# Mutational study of a nanobody designed against a TusA family sulfurtransferase

The target was a bacterial sulfurtransferase of the TusA family: MSGSIKPNFFLDISSDFCPMTFVKTKLQLQKMASGEILEVKLSEGEPLESVPENVELDGHKIISIKPNGNDSRVLIKKA

The starting nanobody, numbered sequentially along its chain, was: QVQLQESGGGLVQAGGSLRLSCAASGTTIRYFAFGWYRQAPGKERELVAGISDRGRAGYADSVKSRFTISRDNAKNTVYLQMNSLKPEDTAVYYCAAWDLRRGGETYWGQGTQVTVSS

This is the structural model for those sequences.
Amino acid sequence: MSGSIKPNFFLDISSDFCPMTFVKTKLQLQKMASGEILEVKLSEGEPLESVPENVELDGHKIISIKPNGNDSRVLIKKA
Amino acid sequence: QVQLQESGGGLVQAGGSLRLSCAASGTTIRYFAFGWYRQAPGKERELVAGISDRGRAGYADSVKSRFTISRDNAKNTVYLQMNSLKPEDTAVYYCAAWDLRRGGETYWGQGTQVTVSS
């Protein structure tokens, strides 16, 4: 179940905005090994639409997107 | 060794303008993203403007329409044009950079003081 997956890394970009939201996510993923899991905390709105889209364009997999109050948690598997 | 040097800060009256520069050395900035952060006394450093390697810019709501970030890759320099300045814009402004090819830690400049008097 996706809710039981434990991420290897955590990134809080809830105080960032485009393009820095994707920039910081990309930089974190670049430091990770294939198959590792990143949990990203981001604000709703544009970041929630653009970050998963850009991550998938870079070839990574979105495992889940879950609301958490005024932000969301996105789990990403490094390709 | 990548180094960032901010310039252009100073004292200005409310309603005035300043242009900050962030000159990079030790690399070409073609594959870098940049951000301008500011820190007022007793507050956390906050992102106010960012620009991607391809020139896409974004802004904090508090500075939107008044500040403009830009880059000139030929001059290896990033700019922050600050118009309609307010006393609450008073802070030390820091240039931050990220190498999008390699990942890693943030490169920081030493900061430049901006003081807006009422």
């Amino acid at each position: 179940m996706s809710g039981s997956i434990k991420p290897n890394f955590f990134l809080d970009i809830s105080s960032d905005f485009c393009p820095m939201t994707f920039v910081k996510t990309k930089l974190q993923l670049q430091k990770m090994a294939s198959g590792e899991i990143l949990e990203v905390k981001l604000s709703e709105g544009e970041p929630l639409e653009s970050v998963p889209e850009n991550v998938e364009l870079d070839g990574h997999k979105i495992i889940s997107i879950k609301p958490n109050g005024n932000d969301s948690r996105v789990l990403i598997k490094k390709a | 060794q990548v180094q960032l040097q901010e310039s252009g800060g100073g004292l200005v009256q409310a309603g005035g303008s300043l242009r900050l520069s962030c000159a990079a050395s030790g690399t070409t900035i073609r594959y870098f993203a940049f951000g301008w952060y500011r820190q007022a006394p007793g507050k956390e450093r906050e992102l106010v403007a960012g620009i991607s390697d391809r020139g896409r810019a974004g802004y904090a709501d508090s500075v939107k329409s008044r500040f403009t970030i830009s880059r000139d890759n030929a001059k290896n320099t990033v700019y922050l044009q600050m118009n309609s300045l307010k006393p609450e814009d008073t802070a030390v402004y820091y240039c931050a950079a990220w190498d999008l090819r390699r990942g890693g830690e943030t490169y920081w400049g030493q900061g430049t003081q901006v003081t807006v008097s009422s």

All structures and outcomes described here were predicted by computation, and none was measured.

Round 1. G58L+Y59V altered two CDR2 residues that lightly touched target F17, with the glycine also grazing target C18 and P19. The variant was a far poorer predicted binder than the starting nanobody, which remained the parent sequence. It could not be placed reliably on the target, possibly because leucine needed room that this loop did not leave.

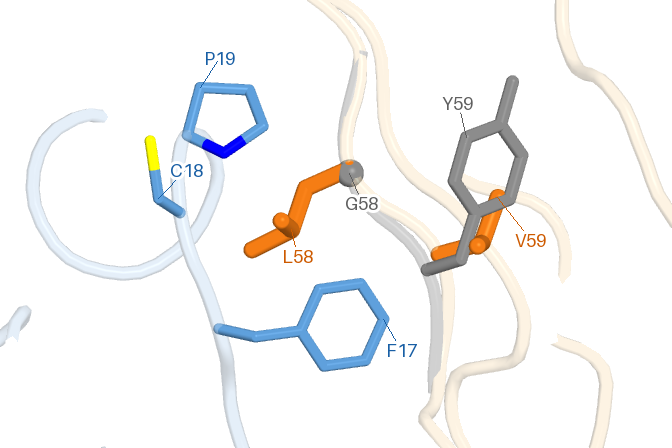
G58L+Y59V laid onto the parent pose near target F17, C18 and P19, with old side chains gray, new ones orange and target residues blue. Only one of the repeated predictions is pictured each time, with dashes for its possible hydrogen bonds; the text follows the consensus of the predictions, so the two can differ.

Round 2. A33V+R101I+G104Y enlarged a CDR1 alanine resting against target V23 and replaced CDR3 residues that brushed target Q30 and K31. The result was a poorer predicted binder with no dependable pose. Branched valine may have crowded V23, although the mutations were not separated.

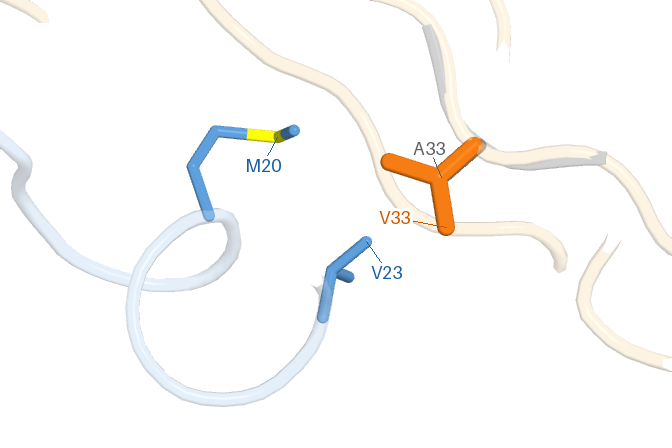
A33V laid onto the parent pose near target M20 and V23.

Round 3. R56K+R101Y replaced two arginines with marginal contacts, one in CDR2 near target C18 and P19, the other in CDR3 near target Q30. This better predicted binder became the parent sequence. K56 settled against target C18, and binder W98 and L100 gained packing with target V23, while Y101 made no lasting contact. Added nonpolar packing plausibly accounted for the gain.

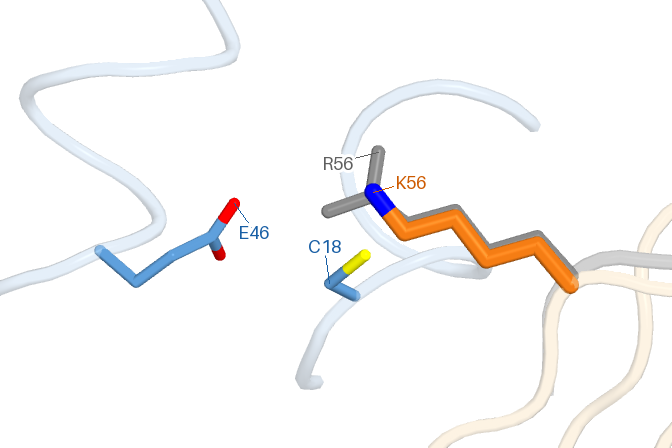
R56K with target C18 and E46.

Round 4. K56R+Y101R+E105K restored both arginines, removing the lysine against target C18, and reversed the charge of a CDR3 glutamate salt-bridged to target K31. A far poorer predicted binder resulted, without a reliable pose. Only E105K distinguished it from the starting nanobody, suggesting that attraction to K31 had given way to repulsion.

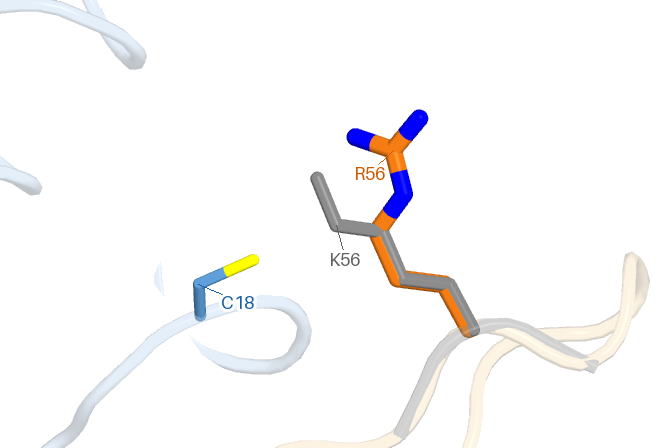
K56R laid onto the parent pose beside target C18.

Round 5. G58A+G103D+G104S replaced three glycines: G58 bordered the target's F17–P19 loop, G103 grazed target L27 and Q30, and G104 had no persistent contact. The variant was a much poorer predicted binder, and its placement was uncertain. Side chains at 58 or 103 may have obstructed close approach or restricted backbone shapes that glycine permits.

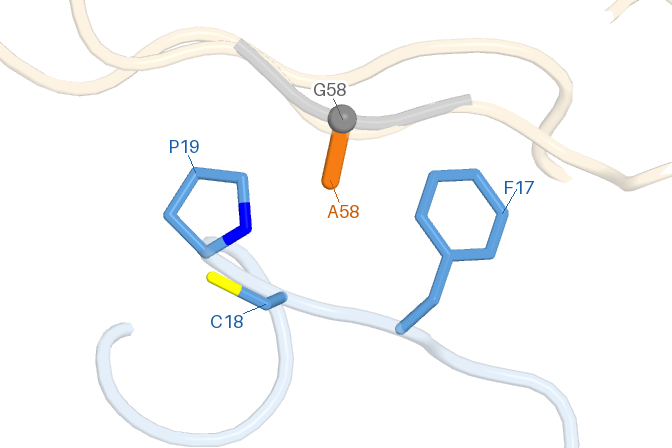
G58A laid onto the parent pose near target F17, C18 and P19.

Round 6. A57M+G103W+E105R changed a CDR2 alanine near target P19, the glycine near target L27 and Q30, and the glutamate paired with target K31. Together they gave a far poorer predicted binder. M57 only skimmed target C18 and P19, and neither W103 nor R105 held a contact. Losing the salt bridge without gaining packing probably contributed.

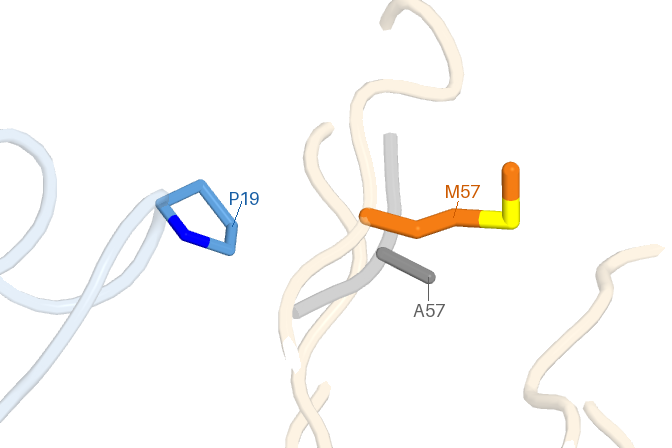
A57M beside target P19.

Round 7. W98Y+G104L exchanged the CDR3 tryptophan lying across target M20, V23 and L27, and a glycine without a steady partner. The variant was a better predicted binder and was carried forward. Y98 lay against target M20, V23 and K24, L104 against target K31, and binder L100 reached target K26. A backbone hydrogen bond to target Q30 passed from binder L100 to D99. The smaller ring may have suited the helix, or leucine may have helped by covering the lysine's hydrocarbon stem.

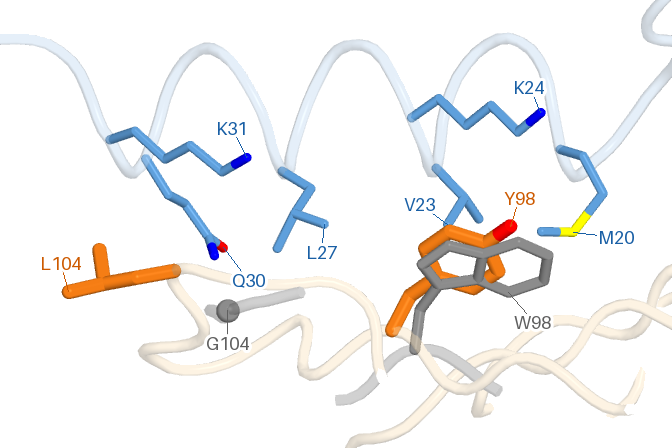
W98Y+G104L with target M20, V23, K24, L27, Q30 and K31.

Round 8. S52D+Y101L+R102G altered a CDR2 serine against target P19 and two CDR3 residues grazing target Q30. A better predicted binder emerged and became the parent sequence. D52 and L101 kept their predecessors' contacts, while the G102 backbone formed a hydrogen bond to Q30. Glycine's flexibility may have allowed this bond, though its contribution was not isolated.

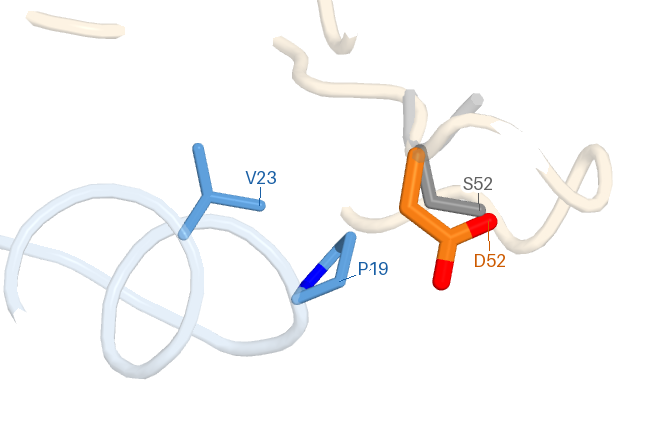
S52D with target P19 and V23.

Round 9. D52P+Y98I+L101A replaced the aspartate against target P19, the tyrosine across target M20, V23 and K24, and the leucine near target Q30. This was a far poorer predicted binder. The pose shifted, bringing P52 to target C18, I98 to target P19 and V23, and A101 near target K26. Despite new packing elsewhere, binder A33, Y37 and L47 lost their respective contacts with target V23, K24 and D16. Removing the ring or stiffening CDR2 may have unseated the nanobody.

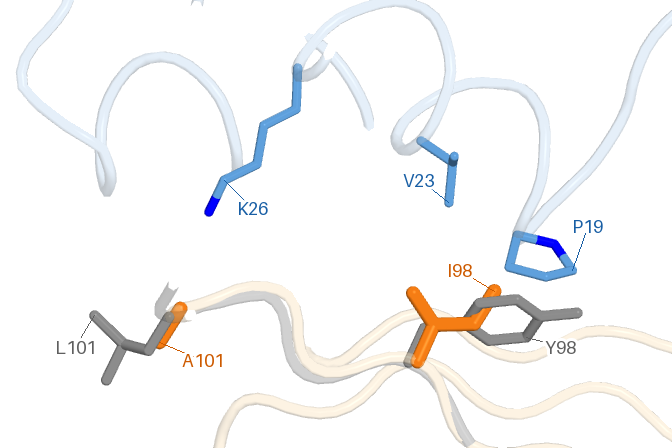
Y98I+L101A near target P19, V23 and K26, with the parent laid onto the new pose.

Round 10. G58F+Y59W placed large aromatic residues at two CDR2 positions that lightly touched the target loop around F17. The variant proved a much poorer predicted binder and had no trustworthy pose. As in round 1, crowding at position 58 was a plausible cause, although position 59 changed both times.

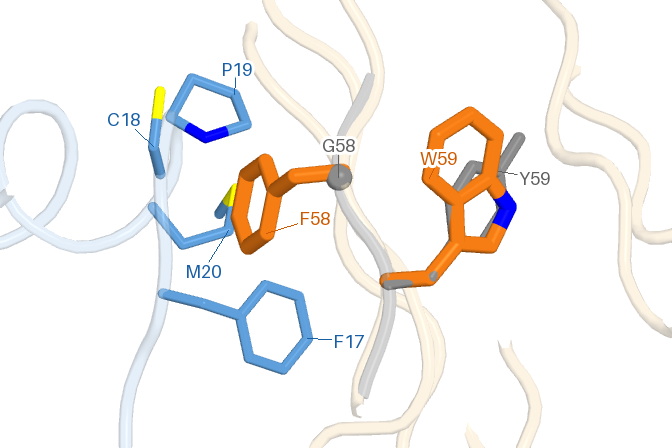
G58F+Y59W laid onto the parent pose near target F17, C18, P19 and M20.

Round 11. A33D+K56R+Y98W changed the alanine against target V23, the lysine now grazing target P19, and the tyrosine spanning target M20, V23 and K24. The outcome was a far poorer predicted binder that could not be positioned with confidence. Because R56 and W98 had been accommodated earlier, suspicion fell on A33D, which would bury a charge against nonpolar valine.

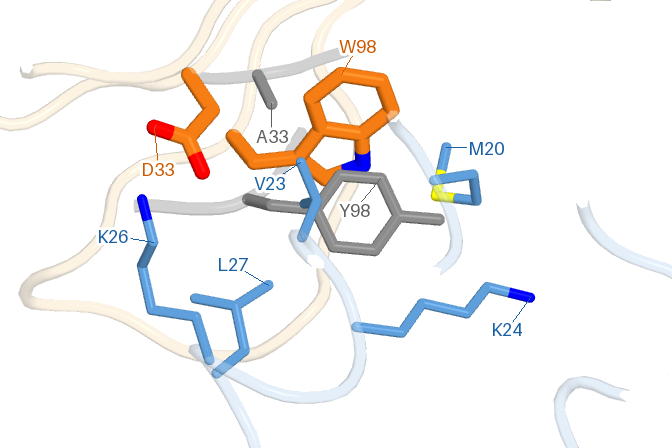
Y98W+A33D with target M20, V23, K24, K26 and L27.

Round 12. F34L+G35E altered two CDR1 residues at the edge of target M20. The variant was a poorer predicted binder. L34 stayed marginal, whereas E35 pressed against M20 and formed a salt bridge with target K24, but sat close to target D16. CDR3 gained packing with target L27 while losing contacts with target V23, K26 and Q30. Repulsion between the acids, or this rearrangement, may have outweighed the salt bridge.

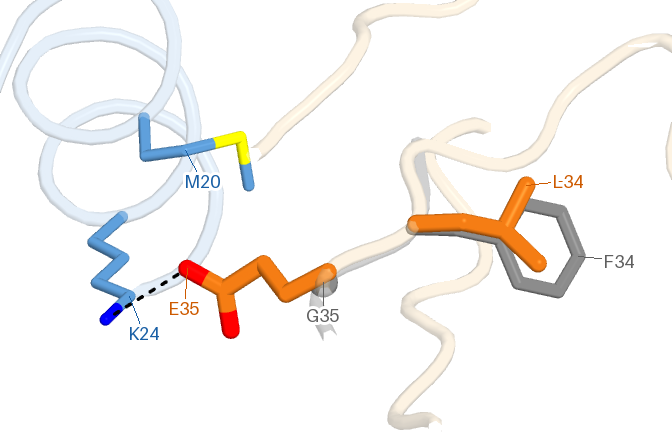
F34L+G35E with target M20 and K24.

Round 13. K56L+L100Y+T106D replaced the lysine near target P19, the CDR3 leucine against target K26, and a CDR3 threonine brushing target L27. This yielded a better predicted binder, adopted as the parent sequence. Y100 covered target V23 and K26 and took over binder D99's backbone hydrogen bond to target Q30, while binder Y98 reached target L27. L56 and D106 remained peripheral. Broader aromatic packing probably helped, perhaps alongside attraction between D106 and target K31.

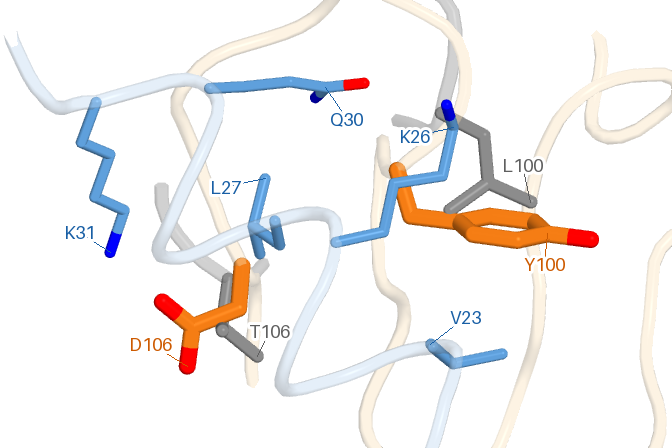
L100Y+T106D with target V23, K26, L27, Q30 and K31.

Round 14. F34M+G50D changed the phenylalanine near target M20 and a CDR2 glycine skirting target F17, P19 and M20. The variant was a comparable predicted binder, so the parent sequence was retained. M34 remained marginal, but D50 packed against all three residues and hydrogen-bonded to the M20 backbone. Binder L104 gained target Q30, while binder Y98 lost target L27. The cost of stripping water from aspartate may have offset the added contacts.

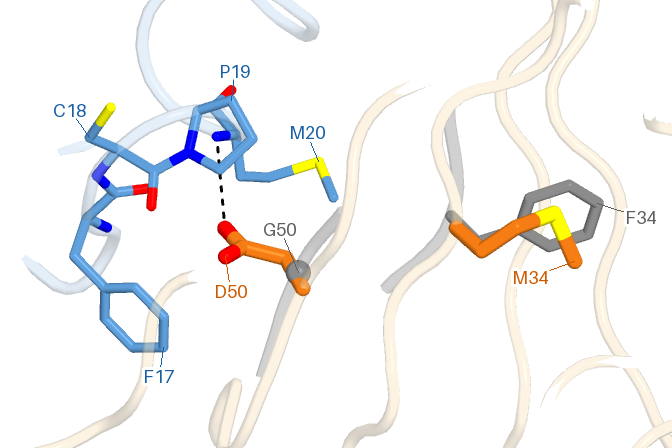
F34M+G50D with target F17, C18, P19 and M20.

Round 15. G35F+Y100D+G103L replaced the glycine near target M20, the tyrosine covering target V23 and K26, and a glycine whose backbone, like the tyrosine's, bonded to target Q30. A far poorer predicted binder followed, with no reliable placement. Loss of the ring and added bulk at either glycine were all possible causes.

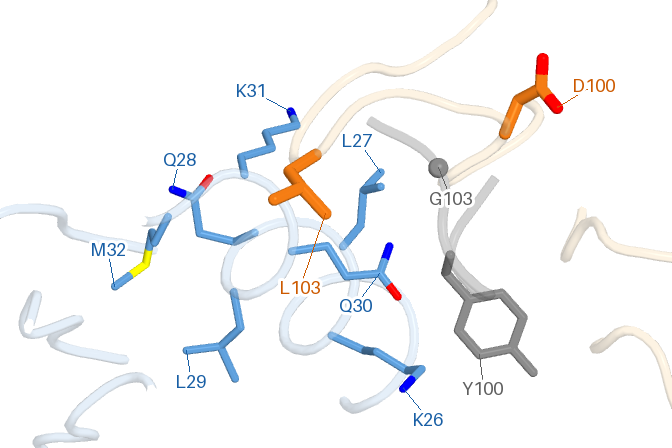
Y100D+G103L laid onto the parent pose along target K26 to M32.

Round 16. G58Y+Y100L enlarged the glycine beside the target's F17–P19 loop and returned the tyrosine on target V23 and K26 to leucine. The variant was a much poorer predicted binder whose pose was unresolved. Earlier parents had tolerated L100, making a clash at position 58 the likelier main cause.

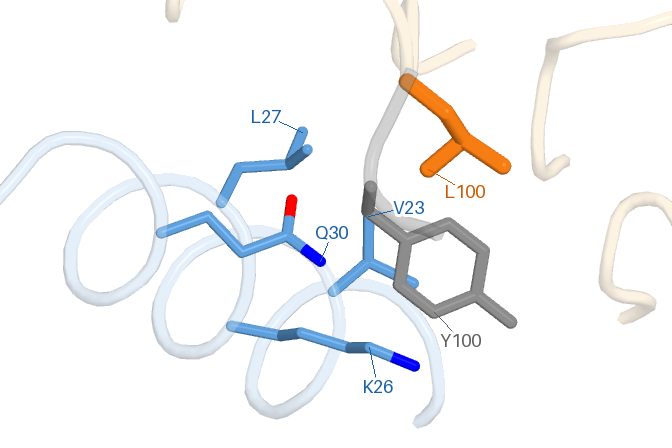
Y100L with target V23, K26, L27 and Q30.

Round 17. L56F+Y100W+L101N changed the leucine grazing target C18 and P19, the tyrosine contacting target V23, K26 and Q30, and a leucine now resting on K26. The combination was a far poorer predicted binder. F56 packed against C18 and P19, and W100 extended to target F22 but lacked the backbone bond to Q30. N101 left K26, and binder Y98 lost target K24. The larger rings may have gained surface at the expense of CDR3's fit, or the leucine's packing may have been needed.

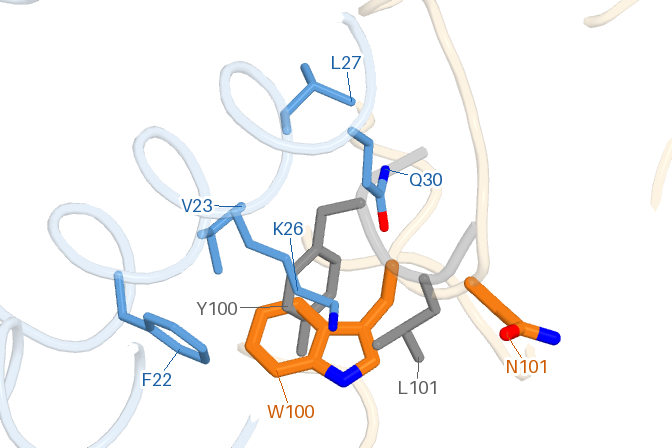
Y100W+L101N with target F22, V23, K26, L27 and Q30.

Round 18. A57G+Y98T shortened the alanine near target C18 and P19 and the tyrosine spanning target M20, V23, K24 and L27. This produced a far poorer predicted binder without a dependable pose. Threonine, like isoleucine in round 9, probably could not replace a ring's broad surface, although a looser CDR2 could have contributed.

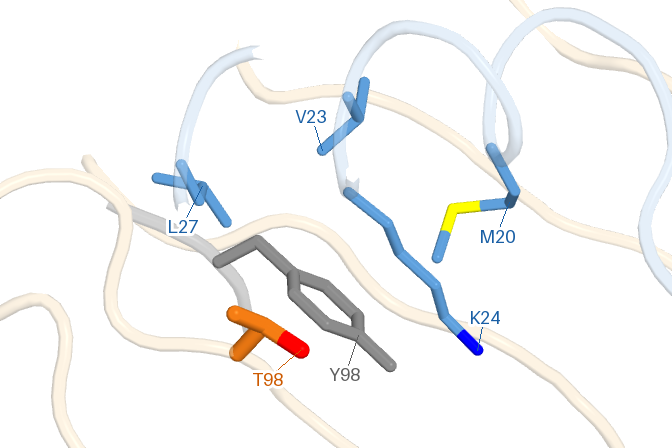
Y98T with target M20, V23, K24 and L27.

Round 19. Y59L+L101E+L104D replaced the tyrosine brushing target F17 and exchanged the leucines on target K26 and K31 for acids. The variant was a poorer predicted binder. L59 still grazed F17, but neither acid held a contact. Despite added packing elsewhere, binder G102 and G103 lost their backbone bonds to target Q30. At these positions, covering the lysines' stems appeared more useful than offering an opposite charge.

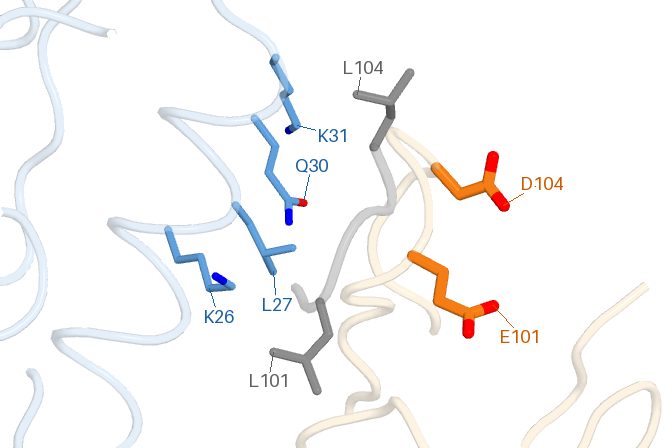
L101E+L104D with target K26, L27, Q30 and K31.

The best design came from round 13 and was a far better predicted binder than the starting nanobody, with a confidently modelled interface. It carried S52D+R56L+W98Y+L100Y+R101L+R102G+G104L+T106D, accumulated in rounds 3, 7, 8 and 13.

Its sequence was: QVQLQESGGGLVQAGGSLRLSCAASGTTIRYFAFGWYRQAPGKERELVAGIDDRGLAGYADSVKSRFTISRDNAKNTVYLQMNSLKPEDTAVYYCAAYDYLGGLEDYWGQGTQVTVSS

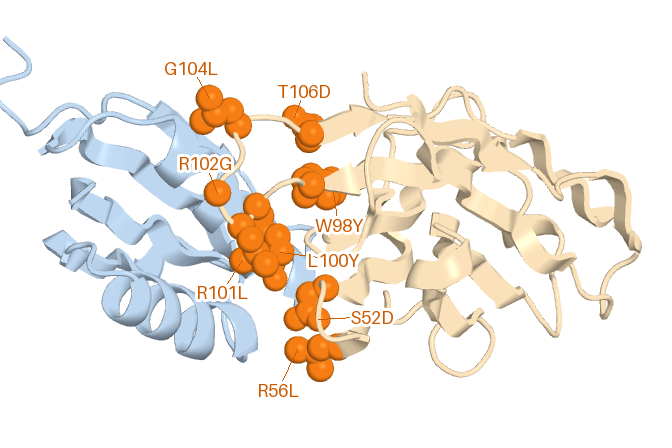
The final complex, with the target pale blue, the binder pale orange and side chains differing from the start as orange spheres.

The predictions favored a CDR3 lying closely along the target helix. Binder tyrosines at 98 and 100 together covered target M20, V23, K24, K26 and L27, leucines at 101 and 104 rested on target K26 and K31, and the backbones of binder Y100, G102 and G103 bonded to target Q30. Outside CDR3, the small binder A33 met target V23, and binder D52 met target P19. In the framework, Y37 hydrogen-bonded to target K24, while nonpolar L47 and A60 covered the target loop around F17.

The predictions disfavored variants that replaced binder G35, G58 or G103, enlarged A33, removed the ring at 98, made 105 positive, or put polar residues in place of the leucines at 101 and 104. Because mutations came in groups, these positional preferences remained inferences. Overall, the models favored moderately sized rings and room for close backbone approach, and did not reward extra contacts that displaced the CDR3 packing on the helix.